The binder covers a mixed surface on a cell-cycle regulation HIT-like protein from Candidatus Kinetoplastibacterium, where isoleucines on short helices lie among loops rich in charged and amide side chains. The binder is an antibody Fv, numbered sequentially along each chain. All structures and effects on binding described here are computed, not measured.

Target: MNDDCIFCKIIKKDLPAKIVFEDKEFIVFCDKNPIAKLHLLLVTRTHIESLQNISNNDSEWLGRMISIIPKLAIDNGCKDGFRIVSNAGINSGQEVPHLHFHILGGRDLHRKML

Starting design: VH: QVQLQQSGAEVKKPGSSVKVSCKASGGTFSRSTISWVRQAPGQGLEWMGGIIVTYGLTNYAQKFQGRVTITADESTSTAYMELSSLRSEDTAVYYCAQSEGYRPPFAYWGKGTLVTVSS VL: SYVLTQPPSASGTPGQRVAISCSGSNSNSGKALVHWYQQLPGAAPKLLIYSNTNRASGVPDRFSGSNSGTSASLAISRLQSEDEADYYCAASWRNSRRAVFGGGTKVTVL

In silico complex, binder last:
């Protein structure tokens, strides 16, 4: 746990967040400044900086992490599509150095990124 | 483009407090950090602290801990820095600066607010 | 705590190259990112270089930054009279929201 980390503070309930799902490994909450109709943050409960810090030993819990996303998106009205983004490291523009996935959905996601 | 408009110069007596404002326009105020940096006459830049606007989360330099209070009002896109128990060595230009995200670098700067502390 | 050291002054003639060092103390266990700010006489600081090597928008390519680990440098090639200013390095860290400024370097164009 990192005392200077915003997401660690949310996990500890030291900062407010609208929690959508949580278990022993993960927490999912709404982004306070959404850029799409659906904008959720899927966050590891353990403080891991980014995907740069992952190895083959993490395969099983990473699989569990990714597996949560489709049901969250579908249950929140995005069965016809959603976008997943994870920024890793300084050159990606990662603002909170605590591993998370953005889950984005809604009609306004028609723009191509690639 | 982001513009930071600061409140005007102030003359204060020792022992009093000053509150400087910093109004942001053209930007991403809520998703940013507003920081305060001061510069005494003929001296270098000195970081005082900052606030992550969305979370109201402050961080202060140890030197100013207990004397400085930084706040932000999202509805007016304005940040404030209050420095209490003023003394003559607090005479300086006080700059607000905005980071594009939650940490440095300070991408945008206000023009500064001169605070003069004299008896 | 963490201290950034810069030379107090540097000088050159028009067309020359001037370099300014920025050295960090060893009191911090994390890797610092170094940024550079230019302060023209009577003006607010302006971001010049960020995250060691990246030029801010609108900054001429004659300004360049580097970082060799414990020491960073700002280089000004093809020095011009308008480059006469104070230059500050600053450090930041991925796992912290704090900032530290160096003492500044006054560049004089002779």
């Amino acid at each position: 746990m990192n005392d200077d980390c915003i997401f660690c503070k949310i996990i500890k309930k030291d900062l407010p967040a609208k929690i959508v799902f949580e278990d022993k490994e993960f927490i999912v909450f709404c982004d306070k400044n959404p850029i799409a109709k659906l904008h959720l943050l899927l966050v590891t409960r353990t403080h891991i900086e980014s995907l740069q810090n992952i190895s083959n030993n993490d395969s099983e819990w990473l699989g569990r992490m990714i597996s949560i996303i489709p049901k969250l998106a579908i249950d929140n009205g995005c069965k016809d599509g959603f976008r997943i983004v994870s920024n890793a490291g300084i050159n990606s523009g990662q603002e909170v150095p605590h591993l998370h996935f953005h889950i984005l959905g809604g009609r306004d996601l028609h723009r191509k990124m690639l | 483009q982001v513009q930071l408009q600061q409140s005007g110069a102030e003359v204060k007596k020792p022992g009093s407090s000053v509150k400087v404002s910093c109004k942001a326009s053209g930007g991403t105020f809520s998703r940013s950090t507003i920081s305060w940096v001061r510069q005494a006459p003929g001296q270098g830049l000195e970081w005082m602290g900052g606030i992550i606007v969305t979370y109201g989360l402050t961080n202060y330099a140890q030197k100013f801990q207990g004397r400085v209070t930084i706040t932000a009002d999202e509805s007016t896109s304005t940040a404030y820095m209050e420095l209490s128990s003023l003394r003559s060595e607090d005479t300086a230009v006080y700059y607000c600066a905005q980071s594009e995200g939650y940490r440095p670098p300070f991408a945008y700067w206000g023009k500064g607010t001169l605070v003069t502390v004299s008896s | 705590s963490y201290v950034l050291t810069q030379p107090p002054s540097a000088s050159g003639t028009p067309g020359q190259r001037v370099a300014i060092s920025c050295s960090g103390s060893n009191s911090n266990s994390g890797k610092a990112l170094v940024h550079w700010y230019q302060q023209l006489p009577g003006a607010a600081p302006k971001l010049l270089i960020y995250s060691n090597t990246n030029r801010a928008s609108g900054v001429p390519d004659r300004f360049s930054g580097s970082n060799s680990g414990t020491s960073a440098s700002l280089a000004i090639s093809r020095l011009q009279s308008e480059d006469e200013a104070d230059y500050y390095c600053a450090a930041s860290w991925r796992n912290s929201r704090r900032a530290v400024f160096g003492g500044g370097t006054k560049v004089t164009v002779l």

Initially, CDR-H1 and CDR-H2 cover target Ile6, Lys9, Leu15, Lys32 and Asn33. CDR-H3 reaches the loop from Gln94 to Val96, while VL meets Asp4, Glu49, Gly89, Ile90 and Gln94. Each trial is compared with the reference, the best design up to that point.

## Trial 1

Predicted binding after VH R31A + VH Y55Q is far worse than that of the reference. VH Arg31 rests against target Asn33, and VH Tyr55 against Ile6, Leu15 and Lys32. The variant cannot be placed reliably. Removing an aromatic ring from a largely nonpolar patch is a plausible cause, but neither mutation is tested alone.

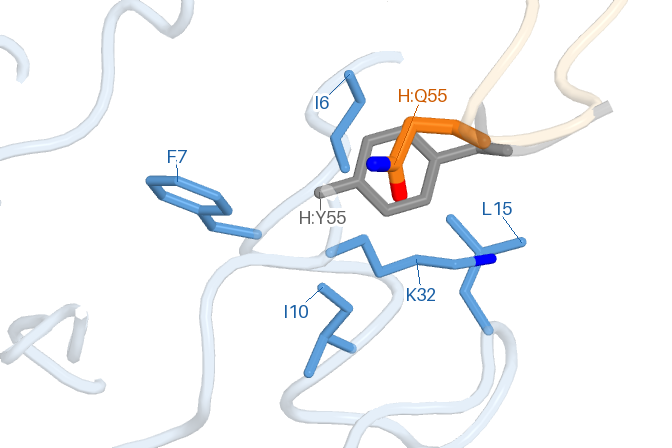
VH Y55Q laid onto the earlier pose near target Ile6, Leu15 and Lys32, with the old side chain gray, the new one orange and target residues blue. Each close-up shows one of several predicted models, with close polar atoms joined by dashes; the discussion ignores those that don't recur across predictions.

## Trial 2

VH S30R + VL R94Y moves predicted binding upward, and the pair becomes part of the reference. VH Ser30 only grazes target Asn33, whereas the longer arginine lies against it and hydrogen bonds to it and to the Lys32 backbone. VH Thr54 loses its own backbone bond to Lys32.

VL Tyr94 gives up the arginine's salt bridge with target Glu49, keeps the Gly89 contact and the bond to Gln94, and adds packing against Ile90 and Pro97. Either mutation could account for the gain.

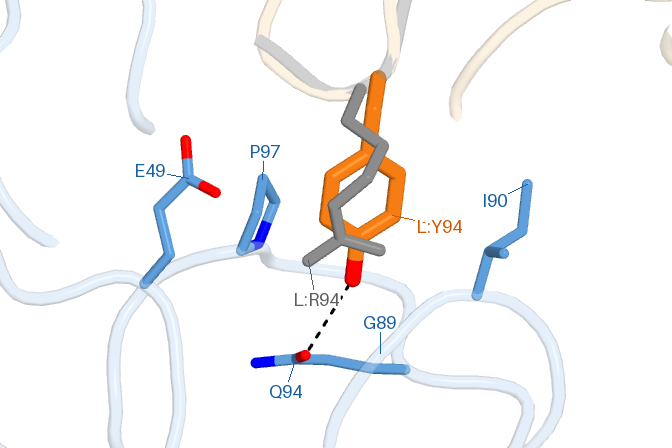
VL R94Y among target Glu49, Gly89, Ile90, Gln94 and Pro97.

## Trial 3

The combination VH R31P + VL Y94K + VL S96L + VL R97Q gives a much looser predicted binder, with no dependable pose. It replaces the side chains of VH Arg31 at target Asn33 and VL Tyr94 at Ile90 and Pro97. It also alters VL Ser96, which brushes target Asp4, and VL Arg97, which forms a salt bridge with it. Proline may restrict CDR-H1 as well, but the blame cannot be divided.

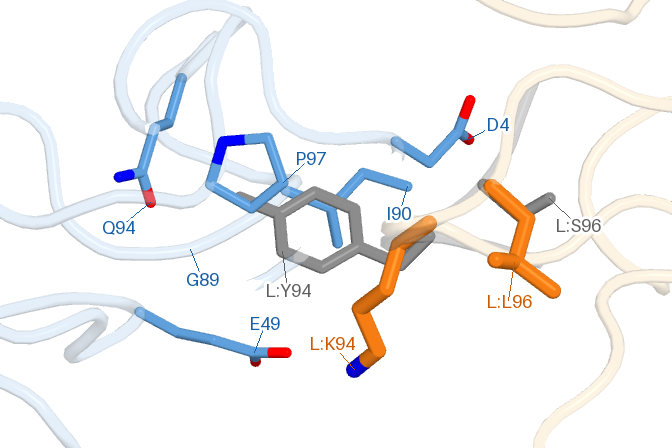
VL Y94K + VL S96L laid onto the earlier pose near target Asp4, Ile90 and Pro97.

## Trial 4

VH Y102W yields a far weaker binder in the prediction. VH Tyr102 fits against target Ile6, Glu95 and Val96 and makes a backbone hydrogen bond with Glu95. With tryptophan, no convincing complex emerges, which suggests that the larger ring does not fit this space.

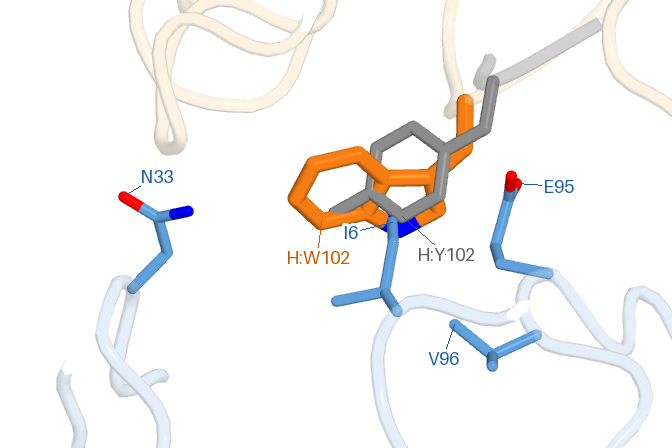
VH Y102W beside target Ile6, Glu95 and Val96.

## Trial 5

Binding after VL R97Y is predicted to be better than that of the reference, and the mutation is kept. The arginine holds target Asp4 through a salt bridge and a backbone hydrogen bond. Tyrosine instead leans on Ile6 and bonds to the Glu95 backbone, while VH Arg103 gains contacts with target Gln94 and Glu95. Covering a hydrophobic side chain while satisfying a backbone group seems worth more here than the charge pair.

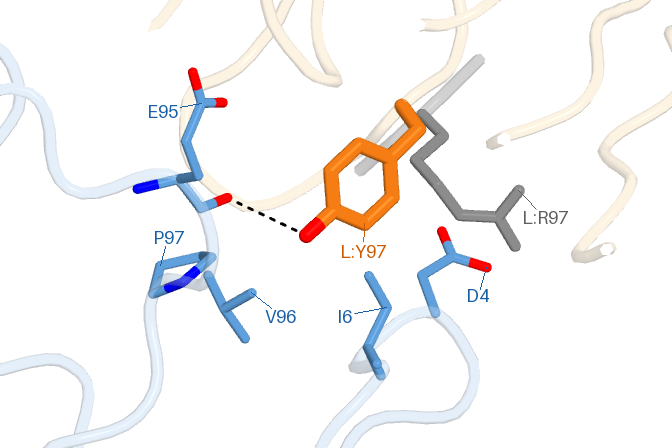
VL R97Y among target Asp4, Ile6 and Glu95.

## Trial 6

With VH R30N + VH P105E + VL Y97R + VL A99V, predicted binding moves downward. VH Asn30 scarcely reaches target Asn33 and loses the arginine's hydrogen bonds. VL Arg97 returns to Asp4, abandoning Ile6 and Glu95. VH 105 and VL 99 make no lasting target contact before or after. Undoing the previous trial's gain probably contributes, though the other mutations may too.

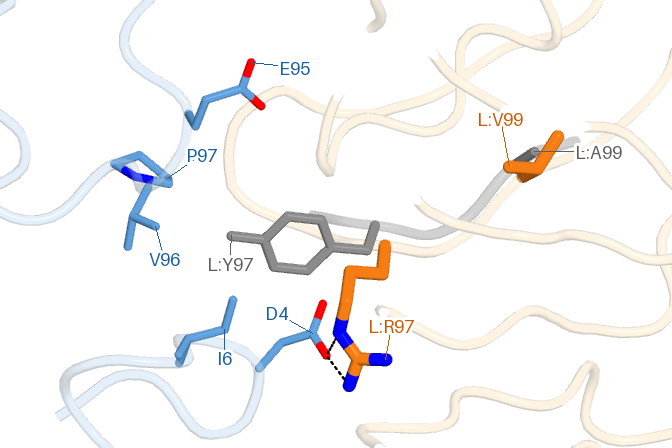
VL Y97R + VL A99V with target Asp4, Ile6 and Glu95.

## Trial 7

VH Y102F is expected to bind about as tightly as the reference, which keeps its tyrosine. Phenylalanine preserves the contacts with target Ile6, Glu95 and Val96, including the backbone bond. Elsewhere, VL Ser96 gains a bond to target Asp4 and VL Leu33 leaves Ile90. The ring appears to matter at VH 102, and the hydroxyl very little.

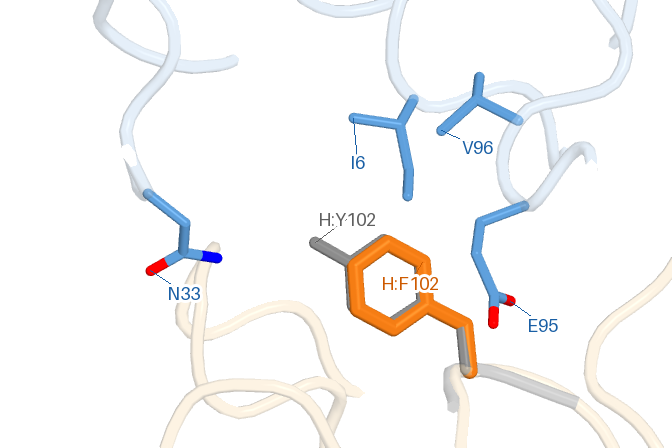
VH Y102F beside target Ile6, Glu95 and Val96.

## Trial 8

VH Y55R + VL Y94I yields a much looser modelled binder whose position is uncertain. Arginine at VH 55 would bring positive charge close to target Lys32 and nonpolar Ile6. Isoleucine at VL 94 remains hydrophobic but cannot supply the tyrosine's hydrogen bond to target Gln94. Either change might be responsible.

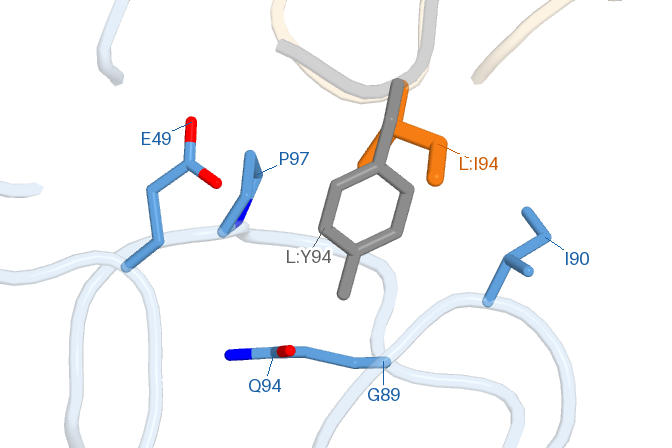
VL Y94I laid onto the earlier pose near target Ile90, Gln94 and Pro97.

## Trial 9

Predicted binding after VH T58A + VL A32V is better, and both mutations carry forward. Neither position touches the target consistently, with the old side chain or the new, so the contacts do not explain the improvement.

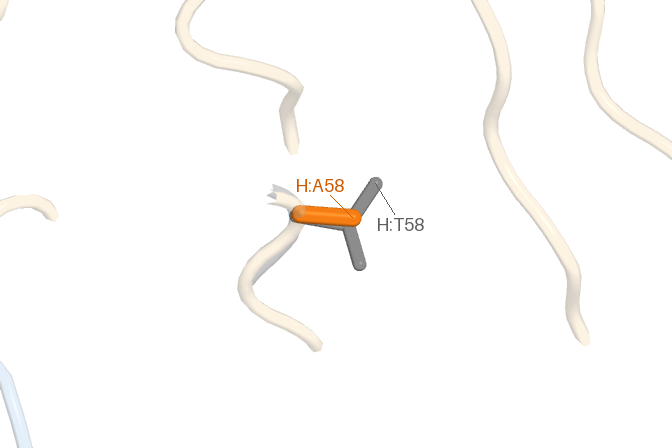
VH T58A, with no target residue close enough to be drawn.

## Trial 10

VH R31N + VL R98N lowers predicted binding. VH Asn31 stays against target Asn33 and even adds a hydrogen bond, but VL Asn98 loses the salt bridge that Arg98 makes with target Asp4 in this reference. That loss may outweigh the new bond, although neither mutation is isolated.

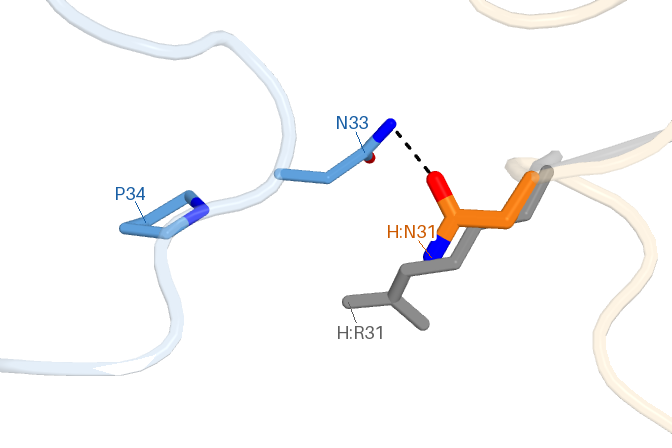
VH R31N beside target Asn33 and Pro34.

## Trial 11

The pair VH Y102R + VL Y94R gives a far looser predicted binder, with no settled placement. It removes the VH ring at target Ile6 and Val96 and the VL ring at Ile90 and Pro97. The starting design accommodates VL Arg94, so suspicion falls more on VH Arg102, though the background has since changed.

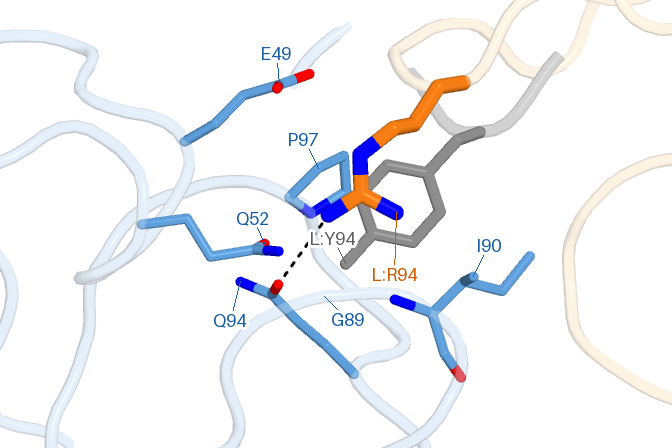
VL Y94R among target Glu49, Ile90, Gln94 and Pro97.

## Trial 12

VH V53I + VH R103Q + VH P105T + VL S51F yields a tighter predicted binder and becomes the reference. VH 103 exchanges hydrogen bonds to the target backbone at Gln94 and Glu95 for packing against Ile90. VL 51, previously out of steady contact, now sets a phenyl ring against the same isoleucine. VH 53 and VH 105 still make no regular contact.

Elsewhere, VH Leu57 reaches target Ile6, VL Asn54 bonds to Asn91, and VL Tyr94 bonds to the Gln94 backbone while leaving Gly89. The salt bridge from VL Arg98 to target Asp4 disappears, so it seems dispensable here. Fuller burial of Ile90 is a reasonable explanation, but the credit belongs to the set.

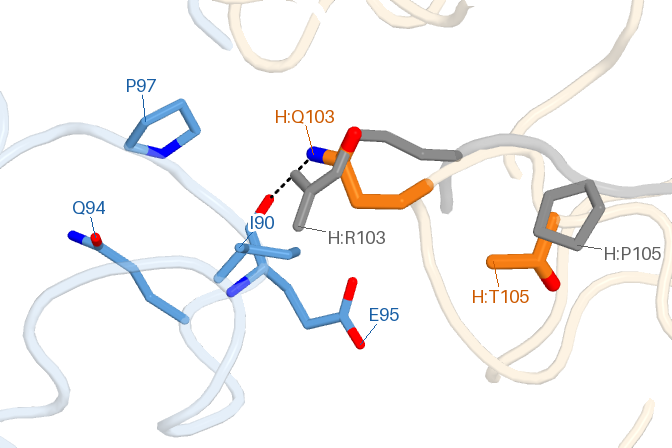
VH R103Q + VH P105T near target Ile90, Gln94 and Glu95.

## Trial 13

Binding after VH Y55H is predicted to be worse than that of the reference. VH Tyr55 spans target Ile6 and Lys32, while histidine retains only Ile6. Hydrogen bonds from VH Arg31 to the target Asn33 backbone and from VL Asn54 to Asn91 also disappear. The smaller, more polar ring probably covers this patch less well.

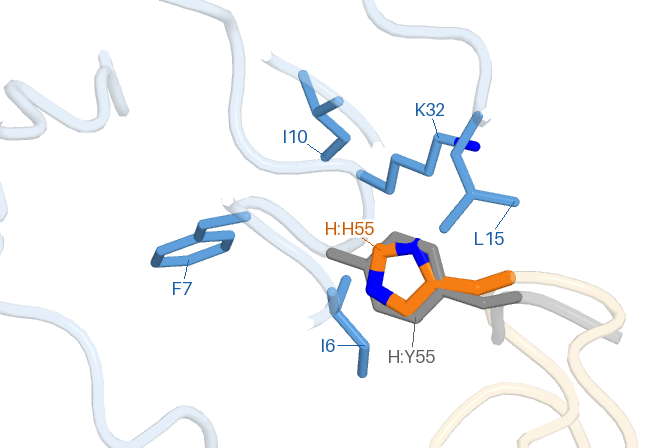
VH Y55H near target Ile6, Leu15 and Lys32.

## Trial 14

VH T54L + VH Y55H sends predicted binding sharply downward. VH His55 again misses target Lys32. VH Leu54 touches Lys32 and Asn33 but cannot make the threonine's hydrogen bond to Asn33, and VH Arg30 and Arg31 lose their bonds to that residue too. Since the drop exceeds that of Y55H alone, T54L appears to add harm, probably by disrupting this polar network.

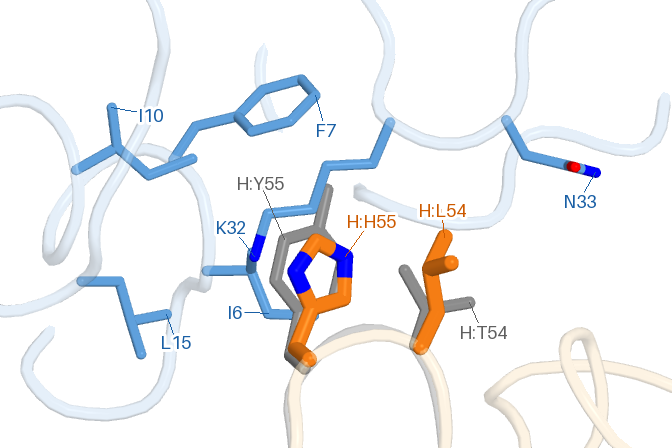
VH T54L + VH Y55H near target Ile6, Lys32 and Asn33.

## The resulting design

The best design comes from trial 12. Its interface is modelled with confidence, and its predicted binding is far better than the starting design's. It carries VH S30R + V53I + T58A + R103Q + P105T and VL A32V + S51F + R94Y + R97Y.

Final design: VH: QVQLQQSGAEVKKPGSSVKVSCKASGGTFRRSTISWVRQAPGQGLEWMGGIIITYGLANYAQKFQGRVTITADESTSTAYMELSSLRSEDTAVYYCAQSEGYQPTFAYWGKGTLVTVSS VL: SYVLTQPPSASGTPGQRVAISCSGSNSNSGKVLVHWYQQLPGAAPKLLIYFNTNRASGVPDRFSGSNSGTSASLAISRLQSEDEADYYCAASWYNSYRAVFGGGTKVTVL

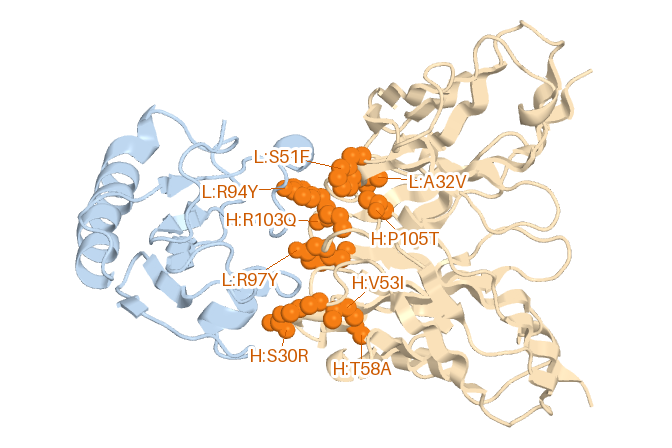
The final complex, with the target pale blue, the binder pale orange and side chains that differ from the start shown as orange spheres.

## What this target wants

The predictions favor aromatic cover around target Ile6: tyrosine at VH 55 and VL 97, and tyrosine or phenylalanine at VH 102. They also favor surrounding target Ile90 with VL Tyr94, VL Phe51 and VH Gln103, though that evidence comes from combined mutations. Target Lys32 and Asn33 appear to suit hydrogen-bonding partners, namely VH Thr54 and the arginines at VH 30 and 31.

The predictions argue against tryptophan at VH 102, histidine at VH 55 and, alongside that histidine, leucine at VH 54. Every combination that replaces an interface tyrosine with a nonaromatic residue also fares worse. A salt bridge to target Asp4 is not worth keeping at VL 97, where the predictions prefer a ring that both covers Ile6 and bonds to the Glu95 backbone.